# Side-chain swaps in a minibinder against a HIT domain-containing protein

A lone arginine stood out in the site studied here, a charged side chain on a surface otherwise made of hydrophobic and neutral polar residues. The site, formed by loops and a short helical stretch, belonged to a HIT domain-containing protein from Schleiferilactobacillus harbinensis, and the binder was a helical miniprotein of 76 residues. All structures and outcomes described here were computed, and none was tested in the laboratory.

The target sequence, possibly one domain of the full protein, was: MTNCIFCQIIAGVLPSYRIAENKQAIAFLATARDMDGHILVVPRQHIQSILDCDDATLAAVMQLTRQISAHLVQACGYAGVNLLNASGTNAGQSVPHFHIHILPRRTGDGINAWPALPGATEDLATIAQRIRLN

The starting binder sequence was: QNFKYSVEEFIKKRGKQRDFLEELVEKKPEYKKLLDAYDNILELAKENKGNSEVEAIIDYGEFLADYLEELKEKLK

A model of the two together, with the target as the first chain:
């Protein structure tokens, strides 16, 4: 057994409020208590981040994410969702098990999931030349 | 975040609840799964001291404390 809190939740060793699942992914409520309805969608396999995720597992995670997001808006009365993901501690990944956050939104809920960024320092052509895929 | 207690404070607080559960399980075996969860989360906290995961572990410990209260109400 890995020494990972999400792996223990997936295995049922640690209890959770389960939201949905498919063959390769499971979703449960986050326990951070930072908002109502904060959901985590994770692969059942321990994969550290999207950078390590094979295509089939990624598809299963994103398919479950879409299914839950549609349900929240179409059946539960939410006005929309934000989807967040971080890879690596410098991007804010605290648990090293790939997870998509679903944040269900209501009009006027006061949540800022899209903060202002400090601005670019290089022109677009310079950046594009450096990072483009071949 | 900053108002959240250290790993040492977490271990102390949840350890007291765990010790209570250990005594309770002797008379009420339905609490065994919760005792096991407390043992697991305490071990995770010790093994992840200094790691970014520790905040998620502390948050989860608060969930277990609420879960314990809900279970106690069900079994009254």

In the starting model, binder Asn40 and Leu44 on helix 2 lay against the target's N-terminal segment. Along binder helix 3, Ser52 and Glu53 met the loop around target Ser94, Tyr60 rested among hydrophobic residues beside target Pro15, and Asp66 paired with the arginine, target Arg33. Each new design was made from the best one so far, called the working design, and compared with it.

## Tyr60Ser

The swap Tyr60Ser, on helix 3, was predicted to impair binding severely. The tyrosine had packed against target Ile5, Ile9, Leu14, Pro15 and Thr31 and hydrogen-bonded to the Pro15 backbone. With serine, the binder could not be placed reliably, probably because so small a residue could neither cover this patch nor reach across it.

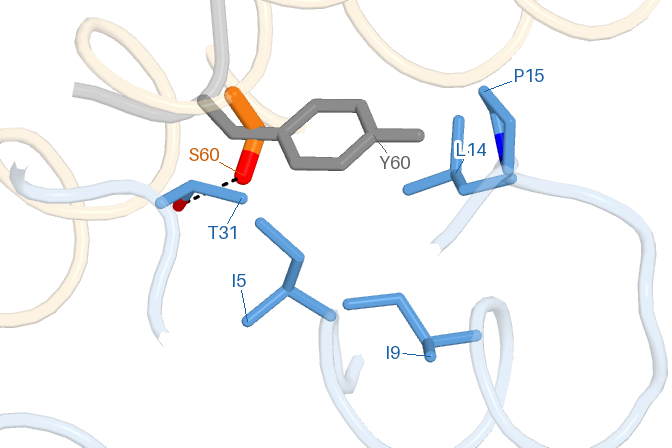
Tyr60Ser is shown with the old side chain in gray, the new one in orange, and target Ile5, Ile9, Leu14, Pro15 and Thr31 in blue. In every panel, a dashed line is a polar contact in that particular model; only those that persist from model to model count as bonds in the text.

## Glu53Gln

With Glu53Gln, early in helix 3, predicted affinity rose, and this became the working design. Glutamine kept the glutamate's hydrogen bond to the backbone of target Ile5, its packing against Ile5, Val95 and Pro96, and its main-chain bond with Ser94. It also added a hydrogen bond to the backbone of target Asn3. An amide can donate as well as accept hydrogen bonds, which probably suited this exposed backbone better than a carboxylate did.

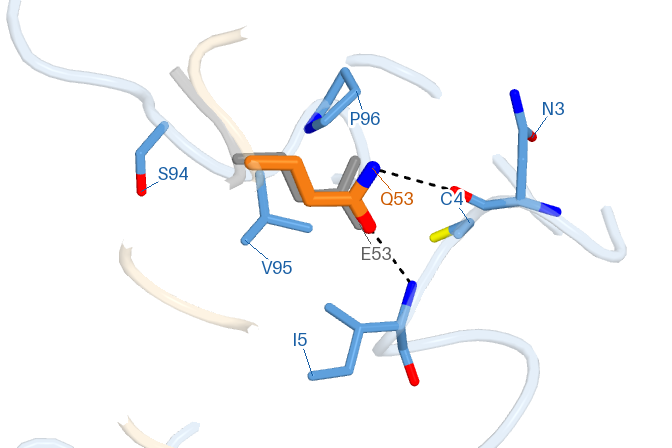
Glu53Gln is shown with target Asn3, Ile5, Ser94, Val95 and Pro96.

## Glu70Lys

The charge reversal Glu70Lys was predicted to be neutral and was not kept. Although this helix 3 glutamate had bonded to target Tyr17 in the starting model, it had no persistent partner in the working design, and lysine found none either.

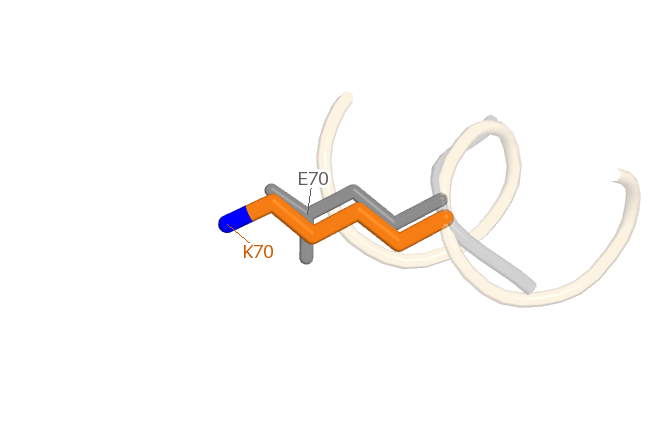
Glu70Lys is shown with no target residue near enough to draw.

## Ile41Glu, Leu44Phe and Phe63Ile

A design combining Ile41Glu, Leu44Phe and Phe63Ile was much less likely to bind, by the model. On helix 2, Ile41 had grazed target Ile5 and Leu14, and Leu44 had rested on target Asn3, Ile5 and Gln8. On helix 3, Phe63 had covered target Tyr17 and Thr31. No dependable arrangement of the new complex emerged. A charge near hydrophobic residues, added bulk at position 44 or the lost ring at position 63 could each have contributed.

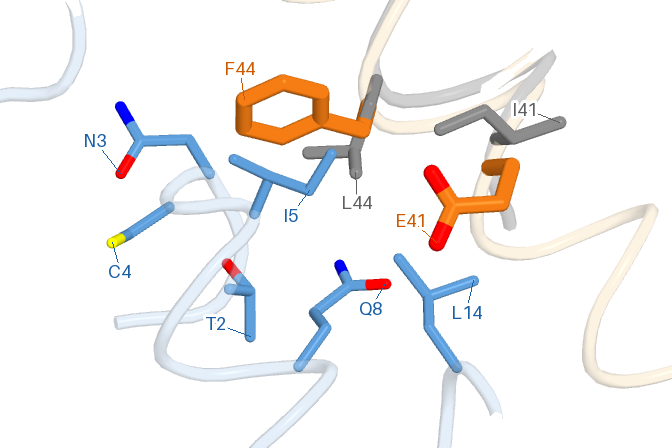
Leu44Phe and Ile41Glu are overlaid on the earlier design's pose, near target Asn3, Ile5, Gln8 and Leu14.

## Leu64Gln

Leu64Gln, on helix 3, was predicted to destabilize the complex. The leucine had only brushed target Pro15, and glutamine made no lasting contact. Binder Tyr60 also lost its packing against that proline, although binder Ile41 gained contact with target Leu14. The leucine may therefore have served as a nonpolar support for the tyrosine, one helical turn away.

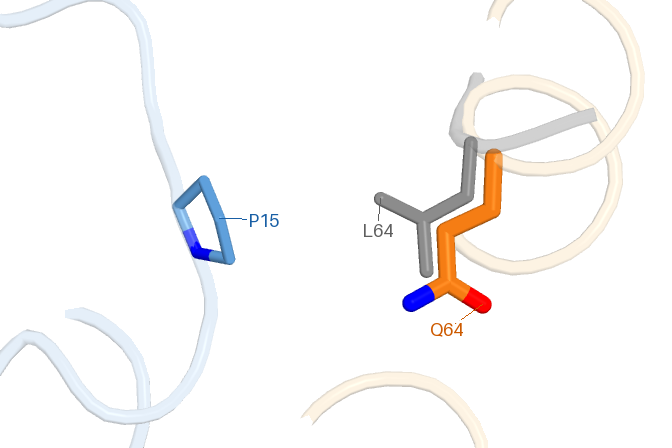
Leu64Gln is shown beside target Pro15.

## Leu44Val, Gln53Val and Leu64Ile

Predicted affinity fell steeply when Leu44Val, Gln53Val and Leu64Ile were made together. Binder Leu44 and Gln53 had both engaged target Asn3 and Ile5, with binder Leu64 at the edge of target Pro15, but the new design had no well-defined position on the target. Valine could not reproduce the glutamine's side-chain hydrogen bonds, and all three replacements were β-branched, a shape that helices tend to disfavor. Their separate effects remained unknown.

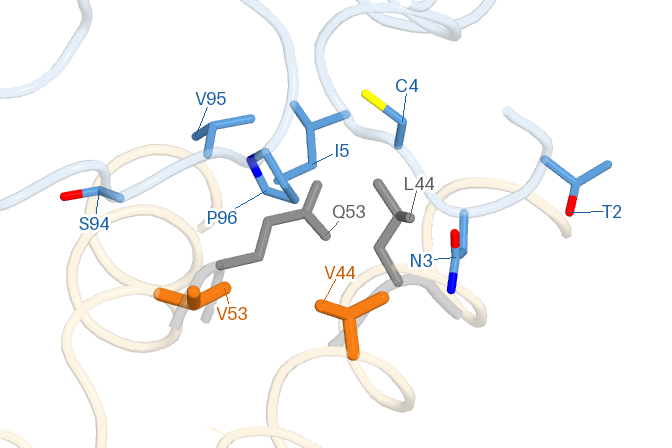
Gln53Val and Leu44Val are shown with target Asn3, Ile5, Ser94 and Val95.

## Leu44His

Leu44His left predicted affinity about where it was, so leucine stayed. Histidine exchanged the packing against target Asn3, Ile5 and Gln8 for a hydrogen bond to the Asn3 backbone. Binder Ala37 and Ile41 gained contact with target Leu14, as did binder Phe63 with target Pro15, while binder Asn40 and Ser52 let go of target Val13 and Ser94, respectively. The gains and losses appeared to cancel.

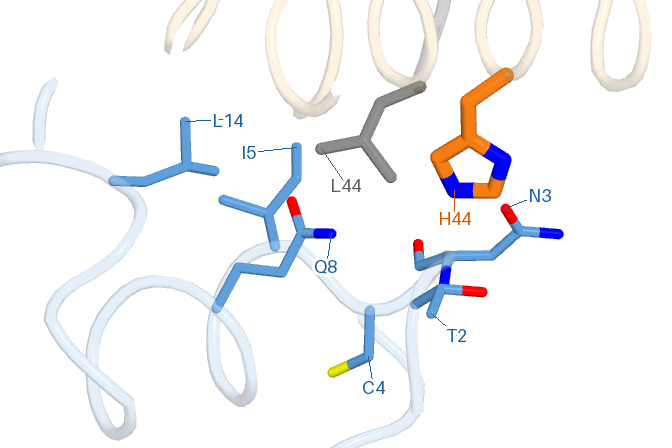
Leu44His is shown with target Asn3, Ile5, Gln8 and Leu14.

## Ile57Leu

Ile57Leu, on helix 3, was predicted to be deleterious. Leucine settled against target Ile5, which isoleucine had only skimmed, and binder Ile41 and Leu64 gained packing with target Leu14 and Pro15, respectively. Binder Gln53, however, lost touch with target Val95. These contacts did not readily explain the decline.

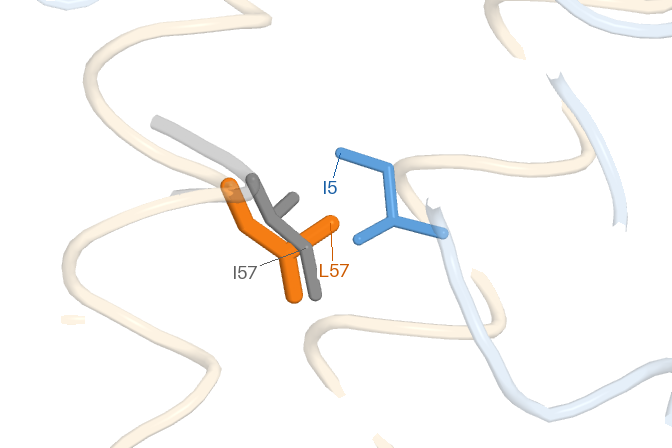
Ile57Leu is shown beside target Ile5.

## Tyr60Ile

With Tyr60Ile, the design was far less likely to bind, by the model. The tyrosine had spanned target Ile5, Ile9, Leu14 and Pro15, with hydrogen bonds to Pro15 and Thr31, whereas the isoleucine design could not be docked with confidence. Hydrophobicity alone thus seemed insufficient, and the ring's reach, flat face or hydroxyl probably mattered.

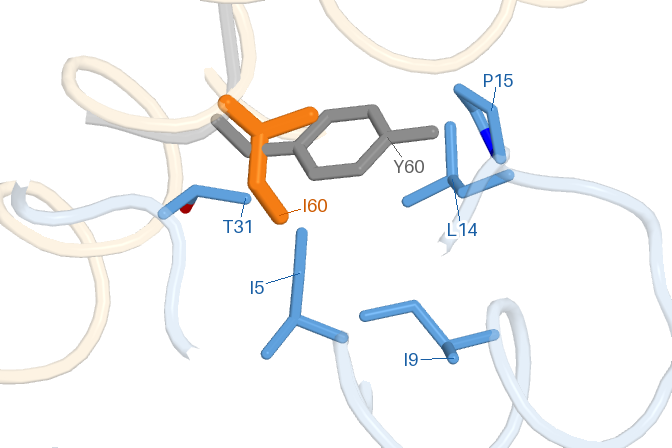
Tyr60Ile is shown among target Ile5, Ile9, Leu14, Pro15 and Thr31.

## Glu47Asn, Tyr60Glu and Leu64Tyr

Together, Glu47Asn, Tyr60Glu and Leu64Tyr were predicted to destabilize the complex greatly. Position 47, on helix 2, remained marginal to the interface. Binder Glu60 retained only the packing against target Ile5, and binder Asp66 lost its salt bridge to target Arg33. New contacts from binder Tyr64, Asn48 and Ile57 to target Pro15, Asn3 and Ile5, respectively, did not compensate. A carboxylate on the hydrophobic patch was a plausible cause, though it was not tested alone.

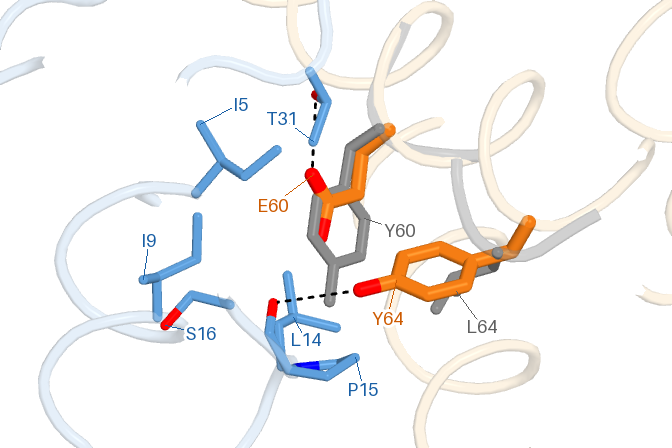
Tyr60Glu and Leu64Tyr are shown with target Ile5, Ile9, Leu14, Pro15 and Thr31.

## Val54Ile, Asp59Ser and Tyr67Leu

The helix 3 swaps Val54Ile, Asp59Ser and Tyr67Leu were predicted to improve binding, and all three joined Gln53 in the working design. Whereas Asp59 had simply leaned on target Ala32, serine hydrogen-bonded to the backbones of target Thr31 and Ala32 and to the Thr31 side chain. Binder position 54 still had no regular contact, and Leu67 only grazed target Tyr17. Elsewhere, binder Asn48 gained a hydrogen bond to target Asn3, and binder Gln53 lost its packing against target Val95. The serine's bonds offered the most direct explanation, but no design isolated that swap.

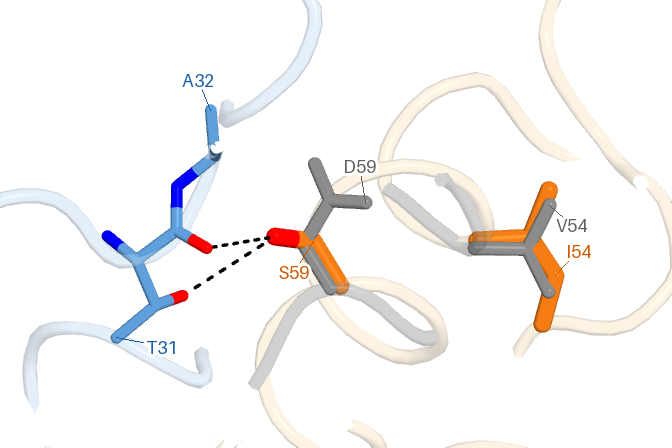
Asp59Ser and Val54Ile are shown with target Thr31 and Ala32.

## Lys13Arg

Lys13Arg made no appreciable difference to predicted binding and was set aside. The swap preserved a positive charge on helix 1, where neither side chain engaged the target.

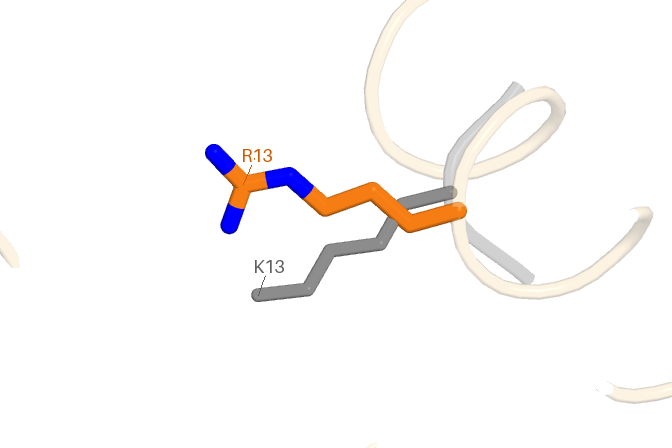
Lys13Arg is shown with no target residue within drawing distance.

## Asp39Asn

On helix 2, Asp39Asn was predicted to be neutral, leaving the working design unchanged. Neither the acid nor the amide held a contact with the target, which probably explained why the charge mattered little.

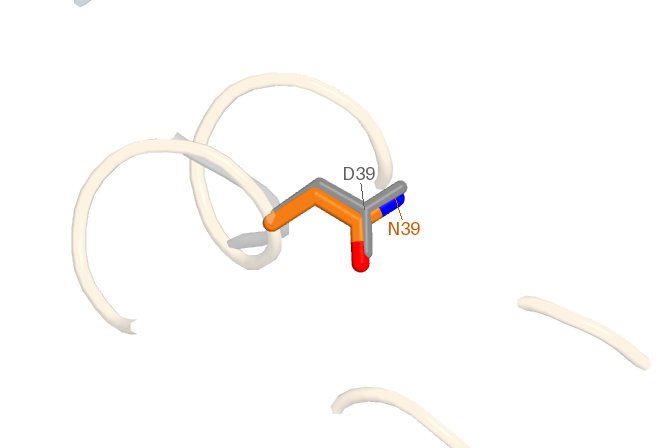
Asp39Asn is shown without target residues, none being close enough.

## Leu44Ser, Gln53Asp and Glu62Met

The combination of Leu44Ser, Gln53Asp and Glu62Met was predicted to be strongly deleterious. Binder Ser44 replaced the leucine's packing with a hydrogen bond to target Gln8. Binder Asp53 kept the main-chain bond with target Ser94 and touched Val95, but lost the bonds to the Asn3 and Ile5 backbones, as might be expected of a shorter side chain with no donor group. Binder Asn48 also released target Asn3, and position 62 lost a faint contact with target Arg33. The damage seemed concentrated on the target's N-terminal segment.

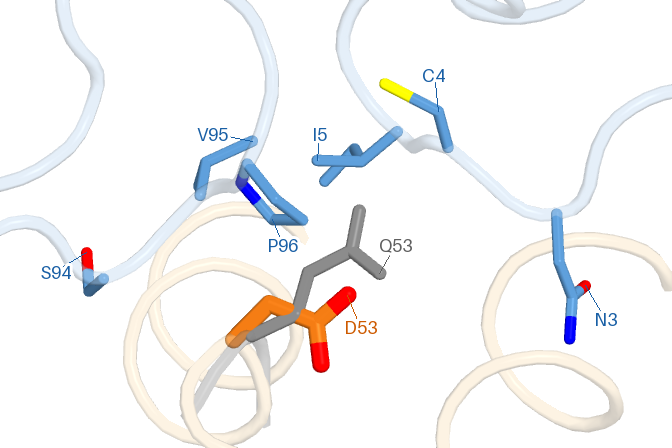
Gln53Asp is shown with target Asn3, Ile5, Ser94 and Val95.

## Ala56Gly, Phe63Tyr and Asp66Asn

Ala56Gly, Phe63Tyr and Asp66Asn, all on helix 3, brought a large fall in predicted affinity. Tyrosine lay against target Tyr17 and Thr31 as phenylalanine had, but asparagine could not keep the salt bridge to target Arg33. Glycine gave up a glancing contact with target Val95 and may have loosened the helix. The lost charge pair and added flexibility were both credible causes, although a cost from the new hydroxyl could not be excluded.

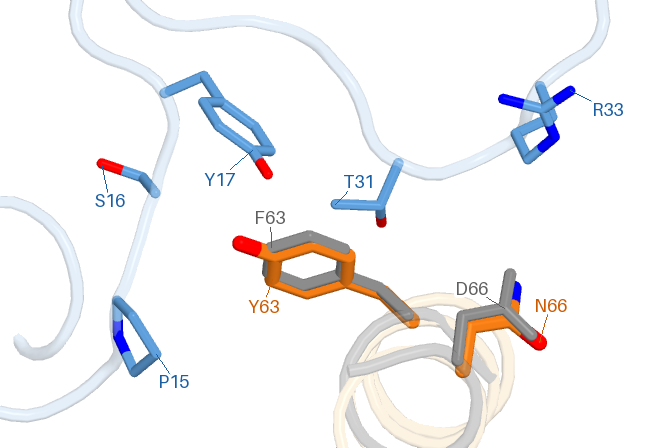
Phe63Tyr and Asp66Asn are shown with target Pro15, Tyr17, Thr31 and Arg33.

## Asn40Tyr, Ser59Asp and Asp66Pro

Introducing Asn40Tyr, Ser59Asp and Asp66Pro was predicted to impair binding markedly. Binder Tyr40 extended the asparagine's contact with target Val13 to Leu14, while binder Leu44 slipped off target Gln8. Restoring aspartate at position 59 removed the hydrogen bonds to target Thr31 and Ala32. Proline abolished the salt bridge to target Arg33 and, lacking a backbone NH, may also have distorted helix 3. No single swap could be assigned the blame.

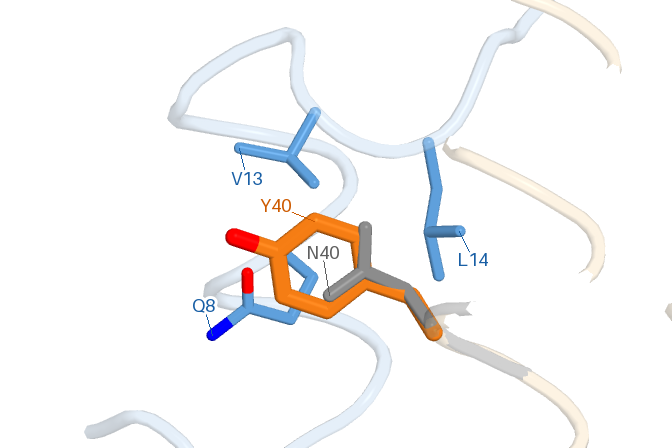
Asn40Tyr is shown with target Gln8, Val13 and Leu14.

## Leu44Ile, Ser52Pro and Ala56Ser

By the model, a design carrying Leu44Ile, Ser52Pro and Ala56Ser was much less likely to bind. Binder Ile44 reached target Asn3 but no longer Ile5 or Gln8, and binder Asn48 lost its bond to target Asn3. Binder Pro52 still touched target Ser94 but without the hydrogen bond to its backbone. Binder Ser56 and Asn40 formed new bonds to target Ser94 and Gln8, respectively, and helix 2 gained some packing elsewhere. These gains apparently did not offset the losses, whose individual weights were unresolved.

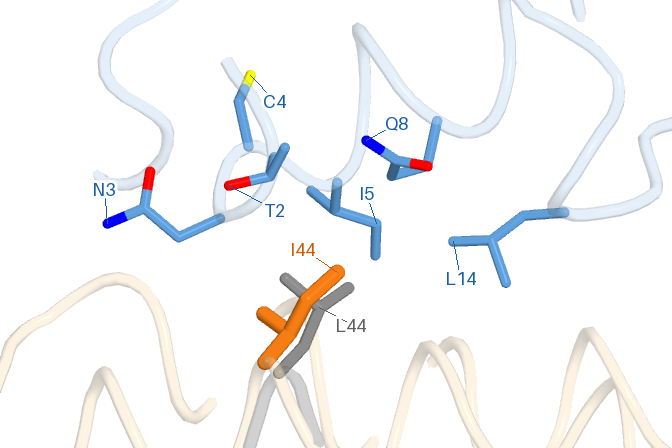
Leu44Ile is shown with target Asn3, Ile5, Gln8 and Leu14.

## Leu44Ser

Made alone, Leu44Ser lowered predicted affinity and was not adopted. Serine again hydrogen-bonded to target Gln8 in place of packing against Asn3, Ile5 and Gln8. Since histidine had been tolerated here, the likelier fault was serine's small size rather than its polarity. The decline was milder than when Gln53Asp and Glu62Met accompanied it, suggesting that one or both of those swaps had carried a further cost.

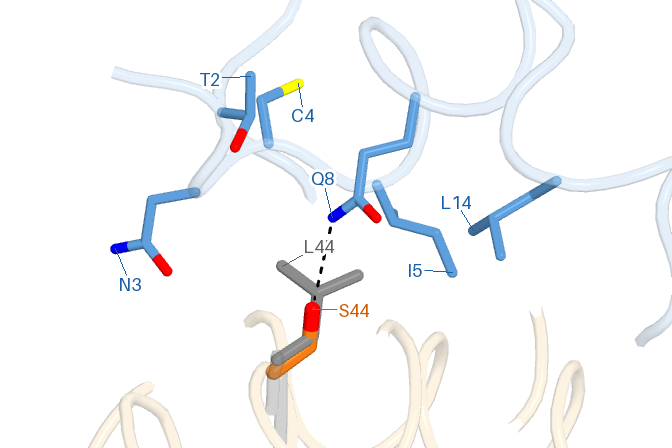
Leu44Ser is shown with target Asn3, Ile5, Gln8 and Leu14.

## The final design: Glu53Gln, Val54Ile, Asp59Ser and Tyr67Leu

The best design overall carried Glu53Gln, Val54Ile, Asp59Ser and Tyr67Leu. It was predicted to bind far better than the starting design, and its interface was modelled with confidence.

Its sequence was: QNFKYSVEEFIKKRGKQRDFLEELVEKKPEYKKLLDAYDNILELAKENKGNSQIEAIISYGEFLADLLEELKEKLK

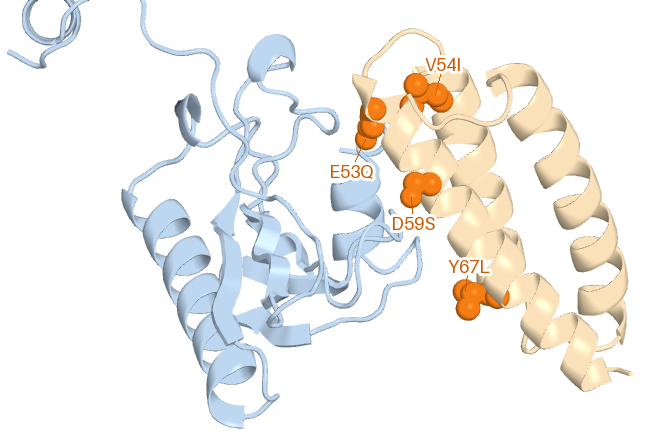
The whole final complex is shown with the target in pale blue, the binder in pale orange, and the side chains that differ from the start as orange spheres.

The predictions favored a binder with a hydrophobic center flanked by hydrogen bonds to the target's backbone. The clearest preferences were for tyrosine at binder position 60, across target Ile5, Ile9, Leu14 and Pro15, and for glutamine at 53, bonding to the backbones of target Asn3 and Ile5. Around these, the model preferred a sizeable side chain at 44, either leucine or histidine, along with isoleucine at 57 and leucine at 64. Evidence from combined swaps, and therefore less certain, supported serine at 59 beside target Thr31 and Ala32, serine at 52 against target Ser94, phenylalanine at 63 on target Tyr17, and aspartate at 66 opposite target Arg33.

The predictions argued against replacing binder Tyr60 with a small or aliphatic residue, shrinking position 44 to serine, or placing a polar amide at 64. Designs that put glycine or proline into helix 3 also fared poorly, though always with other swaps present. The swaps at binder positions 13, 39 and 70, which lacked lasting contact with the target, offered no predicted gain.